# Mutating a nanobody against a DUF4440 protein

The target, a DUF4440 domain-containing protein from Bacteroidota: MSSIILNEQKILDIENQLREAMQKSDVGILDQLLHDDLLFVLSDGEVITKEMDLETHRSGNLVLEEITSSIDSVKQIGENVVVTLSSKIKGKMLEQNFEGNFRYLRVWKMFDGQLKVIAGSCVAI

The starting nanobody (VHH): QVQLQESGGGLVQAGGSLRLSCAASGSTGYIPIAGWYRQAPGKQREFVAISNRFLPVYAGSVKGRFTISRDNAKNTVYLQMNSLEPEDTAVYYCNVVIRAQQYWGQGTQVTVSA

In silico complex, binder last:
């Protein structure tokens, strides 16, 4: 196979794995799903790296208690898959409850048979 | 060594506005969480506002009147306080998280006269 054929179910499964890892702060799974050179633009305009994201989860200072997501679109562009989704997130930061609605864009790319996030952004909606 | 310096406090009449600043210096790096707390005489320190990578959260007593913001290029956190009331009189403390550790400023006094 000179190319990877991706279907919507595989993308739903990997997005669910990512969502569950975020909700559980499972740094091991997050490390597997995020590319080392990842750049992500947050809703406040901050650009973070993979290690910055992992450290936030590892610290316990931000906990995503409930994440409800709905995929809005999936587009395969060569070996990349661009996903947009809407999420309702409830959580805590330093003991203060928060909740909000967000639109994410994530770019997944296949590396040696494994999908990894290489870029993304989120905005509050 | 991280150091926090608050400024912008002072005396203001009720209905007025103040803008607090908190500048972080030293080996700061990425600041995922920043916030403001306040302590009135004889009371426990209470939450005012917190900002993270998602959206800000405010205490009910200040929502709609106060706005937290920050300038990451300057490692500075702001608190814009509008429609100030005498009950807002307190020492205001800036709080940031850097590399999983919390740091606190020395505080700046805000006094709101009737």
């Amino acid at each position: 196979m000179s190319s990877i054929i991706l279907n919507e179910q595989k993308i739903l499964d990997i997005e669910n794995q990512l969502r569950e890892a975020m909700q559980k702060s499972d740094v091991g799974i997050l490390d597997q799903l995020l590319h080392d050179d990842l750049l992500f633009v947050l809703s406040d305009g901050e650009v973070i790296t993979k290690e910055m994201d992992l450290e936030t989860h590892r610290s316990g200072n931000l906990v995503l208690e409930e994440i409800t997501s709905s995929i809005d679109s999936v587009k395969q562009i060569g070996e990349n898959v661009v996903v947009t989704l809407s999420s309702k997130i409830k959580g805590k930061m330093l003991e203060q409850n928060f909740e909000g609605n967000f639109r994410y864009l994530r770019v997944w790319k296949m590396f040696d048979g494994q999908l990894k996030v290489i870029a993304g952004s989120c905005v509050a909606i | 060594q991280v150091q926090l310096q608050e400024s912008g406090g002072g005396l203001v009449q009720a209905g007025g506005s103040l803008r607090l600043s908190c500048a972080a210096s030293g080996s700061t790096g990425y600041i995922p969480i920043a916030g403001w707390y306040r302590q009135a005489p004889g009371k426990q320190r209470e939450f005012v506002a917190i900002s993270n990578r998602f959206l800000p959260v405010y205490a009910g007593s200040v929502k709609g009147r106060f706005t937290i913001s920050r300038d990451n290029a300057k490692n500075t956190v702001y608190l814009q306080m509008n429609s100030l009331e005498p009950e807002d009189t307190a020492v205001y403390y800036c709080n940031v998280v850097i590399r999983a550790q919390q740091y606190w400023g020395q505080g700046t006094q805000v006094t709101v006269s009737a």

In the starting model, the nanobody's CDR2 lay against a hydrophobic patch that included target Leu42, Leu62, Met93, Phe98 and Phe102. CDR1 reached target Ile48 and Met52, CDR3 touched target Ser59 and Leu94, and framework residues met the acidic target residues Asp44 and Glu46.

All structures and outcomes here were computed, and no binding was measured. Numbering is sequential along each chain, without an antibody scheme. Mutations are always in the binder, and "the baseline" means the best design up to that point.

## 1. I33Y and I50L

Binder Ile33 (CDR1) and Ile50 (CDR2) both touched target Met93 and Leu94, with Ile33 also reaching Asn61 and Ile50 reaching Gln96. Predicted binding deteriorated after the two mutations, so the starting design remained the baseline.

Tyr33 added target Thr56, but binder Leu50 and Gln102 both lost target Leu94. Looser packing there may have been the cost, though either mutation could have caused it.

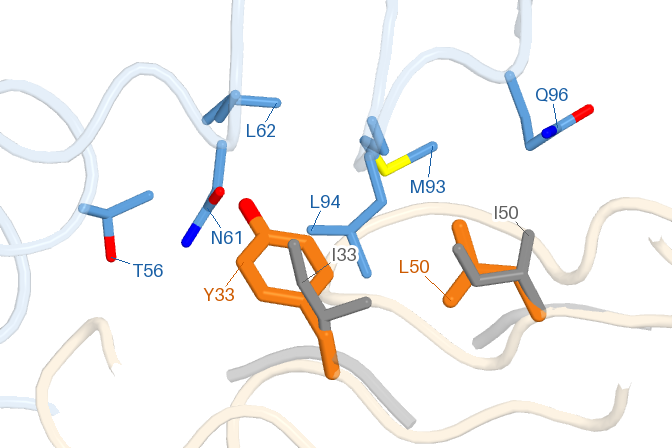
I33Y and I50L near target Thr56, Met93 and Leu94, with old side chains in gray, new ones in orange and target residues in blue. Dashes in these pictures mark polar contacts in a single prediction; only those that persist from model to model count as bonds in the text.

## 2. I50Y, N95V and A100H

Binder Ile50 rested on target Met93, Leu94 and Gln96. In CDR3, Asn95 grazed target Leu94 and Ala100 touched target Ser59. This trio produced weaker predicted binding and was dropped.

The model could not place the binder reliably, leaving no contacts to interpret. Crowding by the new rings is only a guess.

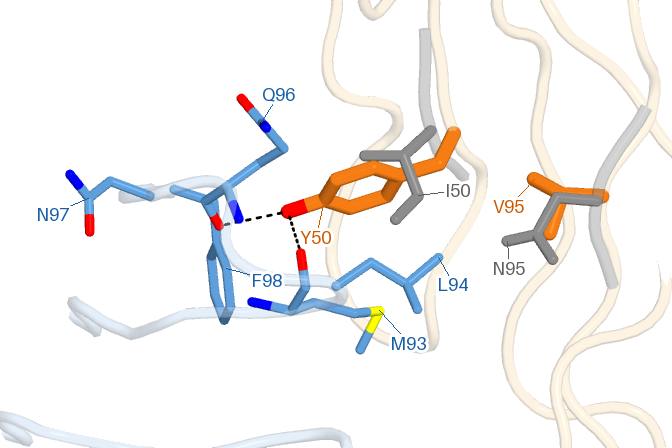
I50Y and N95V with target Met93, Leu94 and Gln96.

## 3. F54D and R99I

Binder Phe54 (CDR2) sat among target Leu62, Leu64, Ile89, Phe98 and Phe102, with a backbone hydrogen bond to Ser43. Binder Arg99 (CDR3) only brushed target Glu55. Relative to the baseline, this variant was predicted to bind far worse, and it was discarded.

No trustworthy pose emerged. Burying a carboxylate among hydrophobic side chains is costly, which makes F54D the likelier cause, although it was not tested alone.

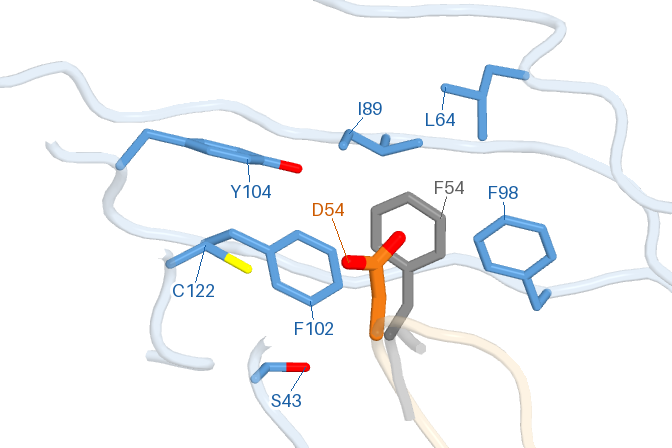
F54D with target Ser43, Leu64, Ile89, Phe98 and Phe102.

## 4. R53M and L55P

In CDR2, Arg53 leaned on target Leu42 and Leu62 and formed a salt bridge with target Asp53, while Leu55 touched target Phe102. The variant underperformed the baseline in predicted binding and was set aside.

Binder Met53 touched the same residues plus target Thr56, without the salt bridge. Pro55 kept target Phe102, and binder Pro32 gained target Thr56. The contacts explain little, though proline may have restricted the loop.

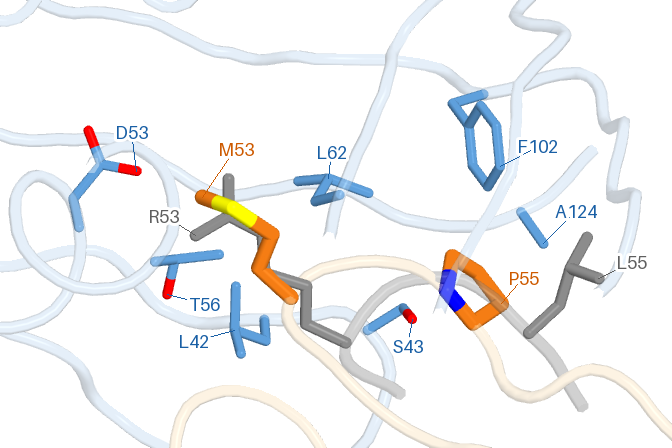
R53M and L55P near target Leu42, Asp53, Leu62 and Phe102.

## 5. R53G

This mutation removed the binder's Arg53 side chain, which had touched target Leu42 and Leu62 and paired with target Asp53. Honestly, the mutant looked like an improvement in the prediction, and it became the baseline.

Gly53 made backbone-to-backbone hydrogen bonds with target Ser43 and Asp44. Binder Phe54 left target Leu64, Ile89 and Phe98 and gained Cys122. Binder Asn52 picked up target Leu62, and binder Arg70 picked up target Glu46. Glycine's small size and flexibility probably let the two backbones meet, as neither arginine nor methionine had done.

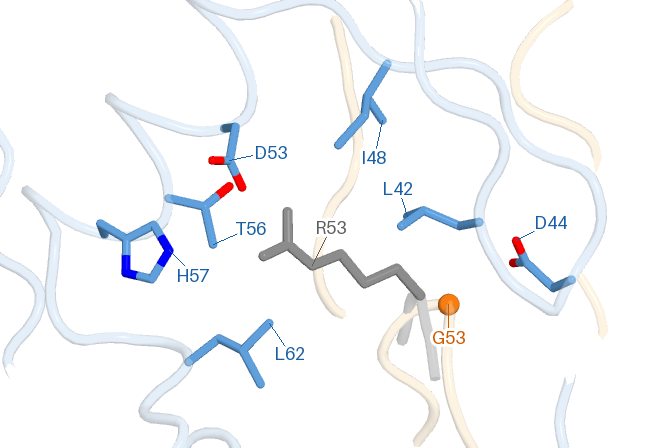
R53G with target Leu42, Asp44, Asp53 and Leu62.

## 6. V57I

Binder Val57 (CDR2) touched target Met93 and Phe98. Modelled binding declined after V57I, so valine stayed.

Isoleucine had the same partners, so the contacts do not account for the drop. There may have been little room for another carbon.

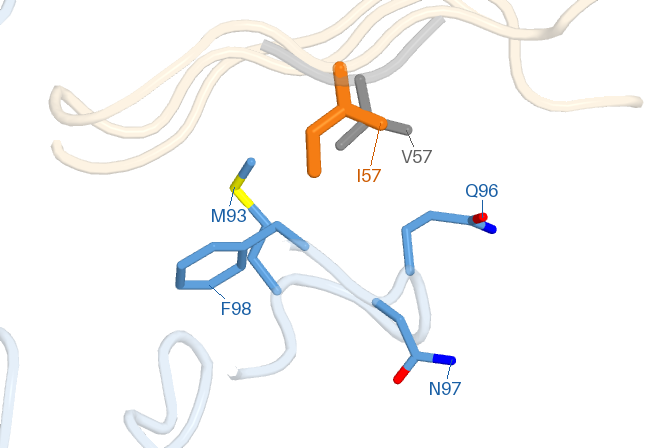
V57I beside target Met93 and Phe98.

## 7. Y30L and F54Y

Binder Tyr30 (CDR1) lay across target Ile48 and Met52, and binder Phe54 now contacted target Leu42, Leu62, Phe102 and Cys122. The pair gave much weaker predicted binding and was not kept.

Leu30 lost target Ile48. Tyr54 hydrogen-bonded through the backbone to target Ser43 but retained only Leu42 of its former partners. Binder Ile33 and Asn52 lost target Leu62, and binder Asn72 lost a backbone hydrogen bond to target Glu46. Both the missing ring at 30 and a hydroxyl in hydrophobic surroundings at 54 could have contributed.

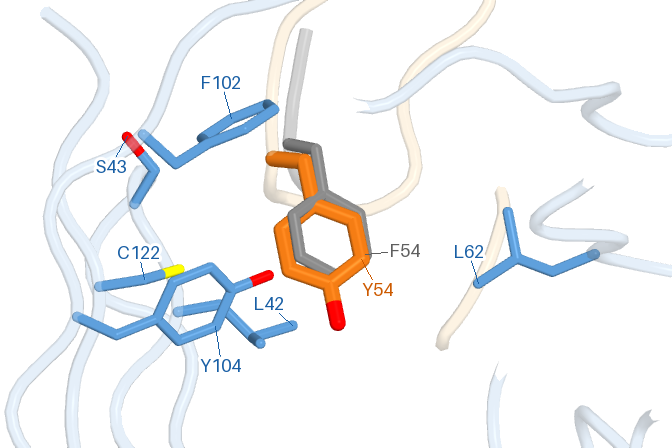
F54Y with target Leu42, Ser43, Leu62, Phe102 and Cys122.

## 8. N52M

Binder Asn52 (CDR2) nestled against target Leu62, Met93 and Phe98. Compared with the baseline, N52M was expected to bind far worse, so asparagine stayed.

The methionine lost target Phe98, which binder Leu55 picked up. Binder Gly53 lost its backbone bond to target Ser43, binder Arg70 its salt bridge to target Asp44, and binder Ile33 its contact with target Leu62. The loop apparently shifted, so hydrophobicity alone was not enough here.

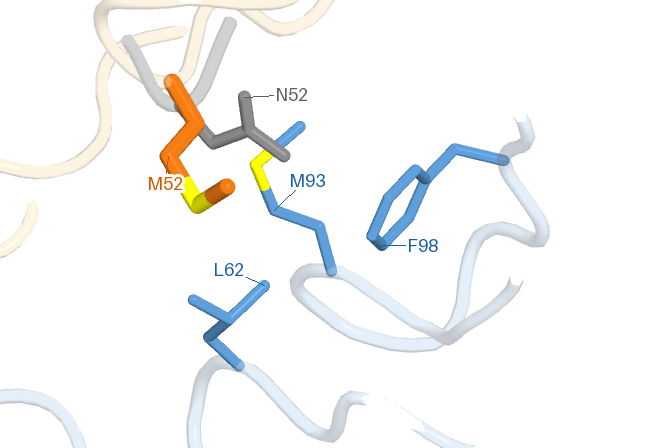
N52M among target Leu62, Met93 and Phe98.

## 9. L55M

Binder Leu55 touched only target Phe102. The L55M variant's predicted binding paralleled that of the baseline, which stayed unchanged.

Methionine also reached target Phe98 and Glu99, but those extra contacts were apparently worth little.

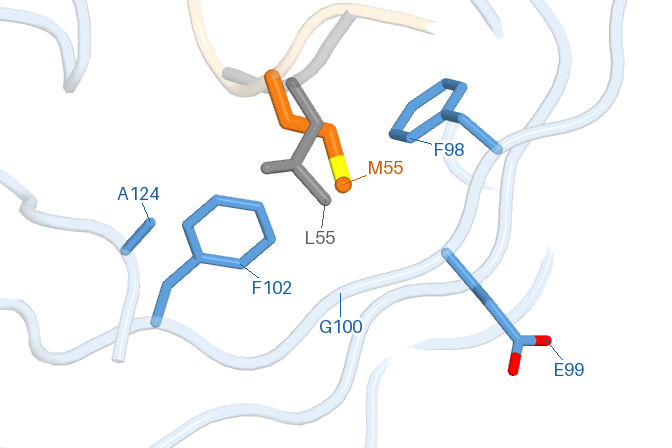
L55M near target Phe98, Glu99 and Phe102.

## 10. Y30R

Binder Tyr30, which covered target Ile48 and Met52, became arginine. In the model this looked like a big step backward, and tyrosine was retained.

Arg30 formed a salt bridge with target Glu46 and kept Met52, but lost Ile48. Binder Ile33 and Asn52 also lost target Leu62, and binder Val57 lost target Met93. An exposed ion pair was probably a poor trade for a flat ring that helped seat the binder.

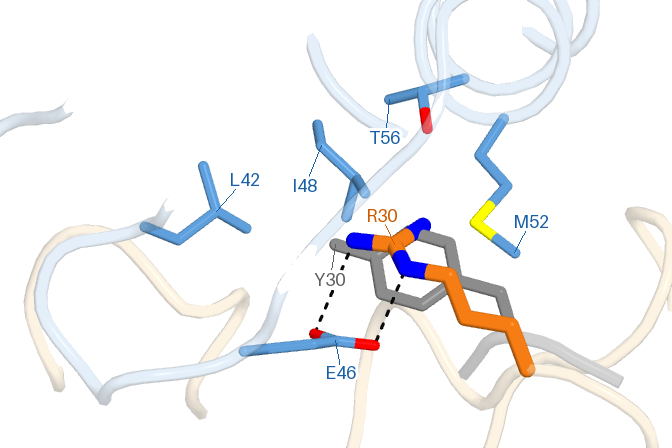
Y30R with target Glu46, Ile48 and Met52.

## 11. F54L, L55M and A100S

Binder Phe54 touched target Leu42, Leu62, Phe102 and Cys122, binder Leu55 touched target Phe102, and binder Ala100 touched target Ser59. Predicted binding improved, and all three mutations entered the baseline.

Leu54 kept only target Phe102 and made a backbone hydrogen bond to Ser43. Met55 again added target Phe98 and Glu99. Ser100 kept target Ser59 and hydrogen-bonded to target Glu55. Since L55M alone had been neutral, the gain may have come from leucine's easier fit, the serine hydroxyl or the combination.

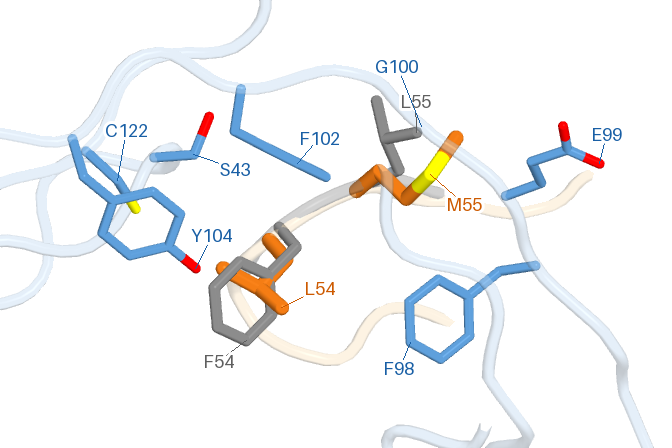
F54L and L55M with target Ser43, Phe98, Glu99 and Phe102.

## 12. Y30N and S100V

Binder Tyr30 spanned target Ile48 and Met52, while binder Ser100 touched target Ser59 and bonded to target Glu55. These mutations yielded weaker computed binding, and neither was kept.

Asn30 lost target Ile48, as leucine and arginine had, which suggests the ring mattered. Val100 traded the Glu55 bond for a backbone bond to target Asn61. Near target Glu46, binder Asp71 no longer made an unfavorable close approach, but binder Asn72 lost its backbone bond. Either mutation could have been responsible.

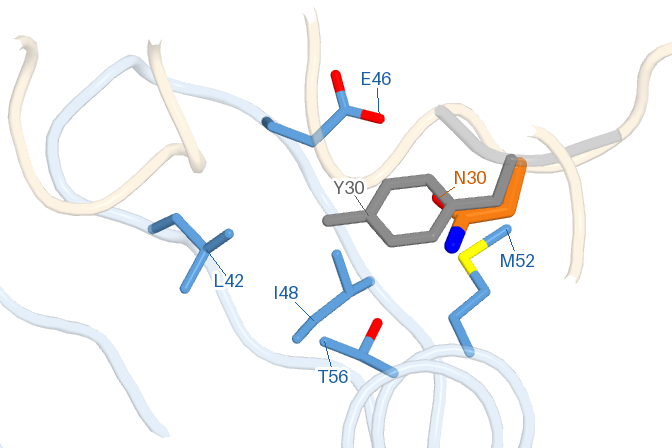
Y30N near target Glu46, Ile48 and Met52.

## 13. P32H and R99Y

Binder Pro32 (CDR1) touched target Thr56, and binder Arg99 skimmed target Glu55. The model suggested that this variant probably bound about as well as the baseline, which stood.

His32 hydrogen-bonded to target Thr56 and the backbone of target Met52, while Tyr99 stayed marginal. Binder Ile33 lost target Leu62 and Met93, perhaps cancelling the new bonds.

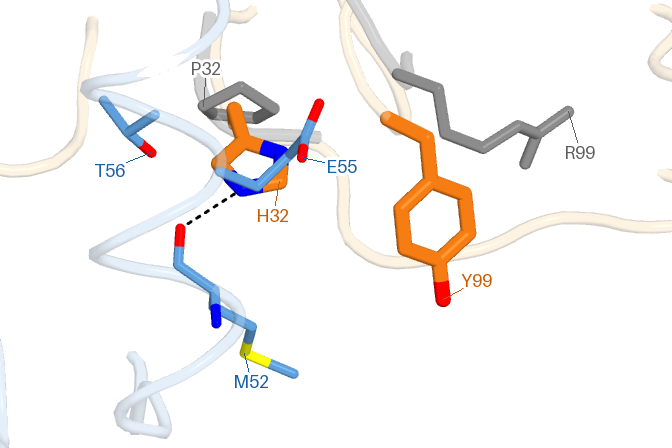
P32H and R99Y with target Met52, Glu55 and Thr56.

## 14. V97Q and S100Q

In CDR3, Val97 contacted target Asn61 and Leu94, and Ser100 met target Glu55 and Ser59. The variant's predicted binding fell short of the baseline, so both residues stayed.

Gln97 hydrogen-bonded to target Asn61 but lost Leu94. Gln100 bonded to the backbone of target Arg58 in place of Glu55, and binder Ile33 lost target Met93. The new polar contacts probably did not repay the lost hydrophobic ones.

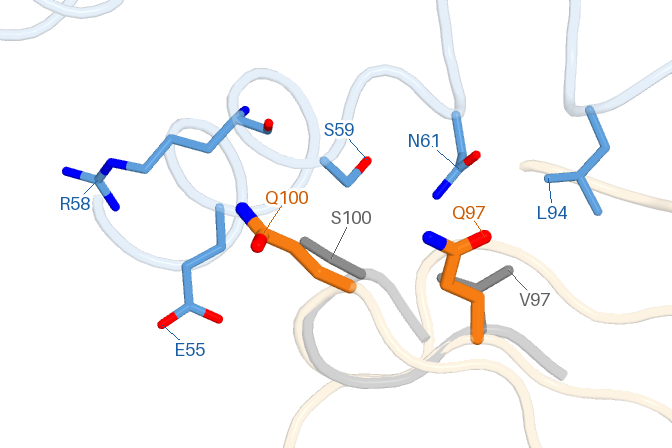
V97Q and S100Q near target Glu55, Arg58, Asn61 and Leu94.

## 15. R99S

Binder Arg99 had only a glancing contact with target Glu55. R99S looked like a wash in the prediction and was not adopted.

Serine was equally peripheral, suggesting that the arginine's charge contributed little.

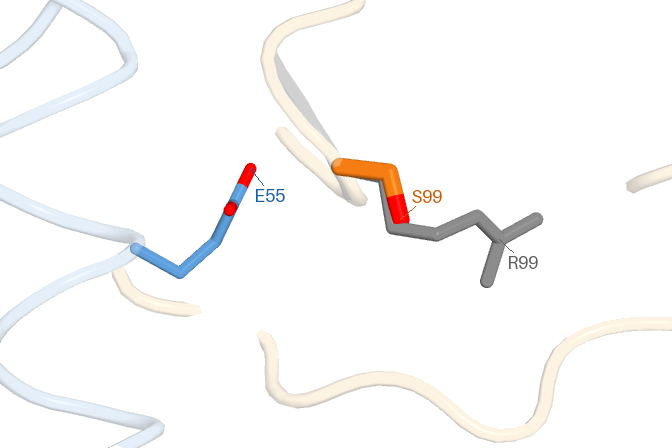
R99S beside target Glu55.

## 16. M55N

Binder Met55 lay along target Phe98, Glu99 and Phe102. Predicted binding remained comparable after M55N, and methionine stayed.

Asparagine lost target Phe98, kept Phe102 and hydrogen-bonded to the backbone of Glu99. With leucine, methionine and asparagine performing alike, this position seemed tolerant.

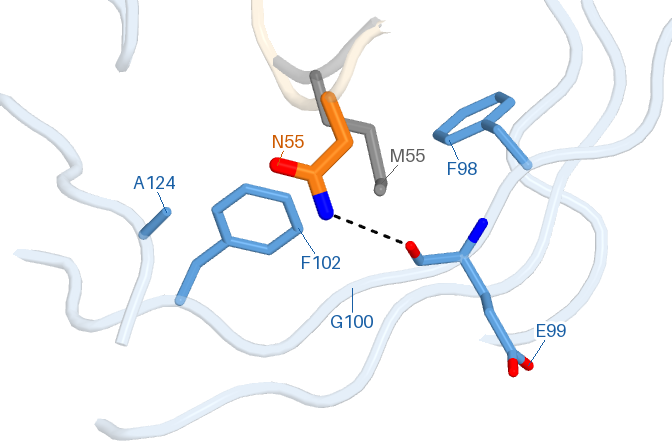
M55N with target Phe98, Glu99 and Phe102.

## 17. I50T

Binder Ile50 contacted target Met93, Leu94 and Gln96. I50T produced weaker modelled binding and was dropped.

Threonine lost target Leu94, and binder Ile33 lost target Met93. A smaller, more polar residue probably left this hydrophobic patch less well covered, with nothing nearby to compensate.

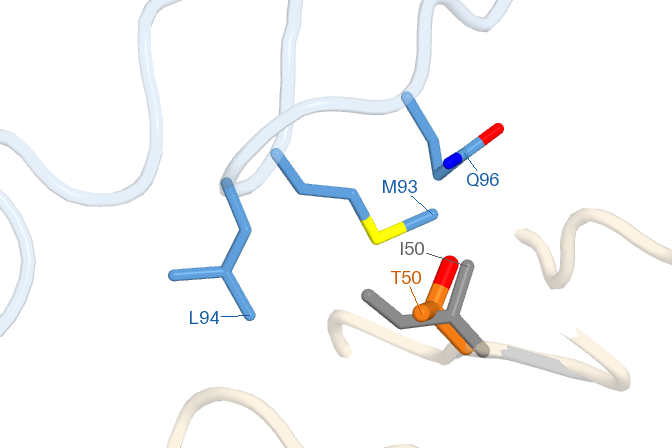
I50T near target Met93, Leu94 and Gln96.

## 18. I50A and N52F

Binder Ile50 touched target Met93, Leu94 and Gln96, while binder Asn52 now touched target Leu62 and Met93. Relative to the baseline, the pair was predicted to bind better, and both mutations were kept.

Ala50 retained only target Met93, while Phe52 contacted target Leu62, Met93 and Phe98. Binder Phe47 gained target Met93, and binder Tyr30 and Asn72 gained packing and a hydrogen bond, respectively, with target Glu46. Binder Pro32, Ile33 and Val57 lost target Thr56, Leu62 and Phe98, respectively.

Given the results for I50T and N52M, alanine may have made room for a rigid ring that filled the patch well. Neither mutation was tested alone.

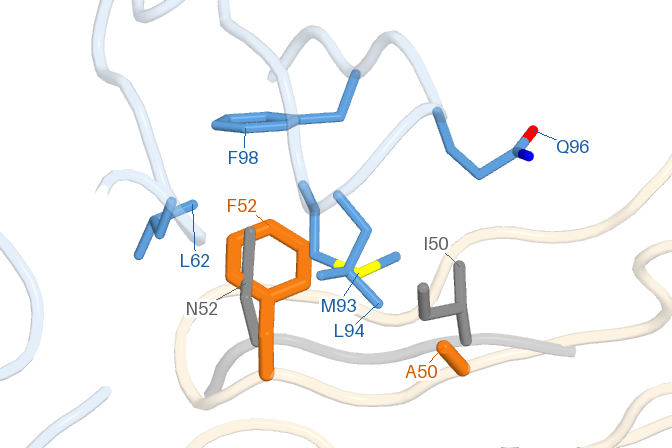
I50A and N52F with target Leu62, Met93, Leu94 and Phe98.

## What the target wants from a binder

The best design overall carried I50A, N52F, R53G, F54L, L55M and A100S. It was predicted to bind far better than the start, with a confidently modelled interface.

Its sequence: QVQLQESGGGLVQAGGSLRLSCAASGSTGYIPIAGWYRQAPGKQREFVAASFGLMPVYAGSVKGRFTISRDNAKNTVYLQMNSLEPEDTAVYYCNVVIRSQQYWGQGTQVTVSA

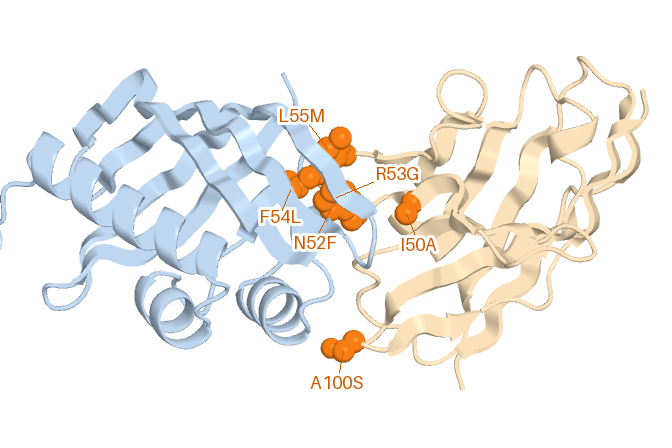
The final complex, with the target pale blue, the binder pale orange and side chains that differ from the start as orange spheres.

The predictions favored an interface carried by CDR2. Binder position 53 did best as glycine, pairing its backbone with target Ser43 and Asp44. Position 54 suited a hydrophobic residue such as leucine against target Phe102. Phe52, together with Ala50, covered target Leu62, Met93 and Phe98.

Around that core, they favored keeping binder Tyr30 over target Ile48 and Met52, Val57 against target Met93, and Ile33 and Val97 against target Leu94. A small residue suited binder position 100, although in the final model its serine made a backbone bond to target Asn61 in place of the Glu55 bond. Binder positions 55 and 99 allowed some variety.

Designs were predicted to fare worse when they replaced binder Tyr30, put aspartate or tyrosine at 54, put methionine at 52, enlarged Val57 or changed Ile50 without Phe52, though several of those mutations were only seen in combination. A new salt bridge or side-chain hydrogen bond seldom made up for disturbed packing.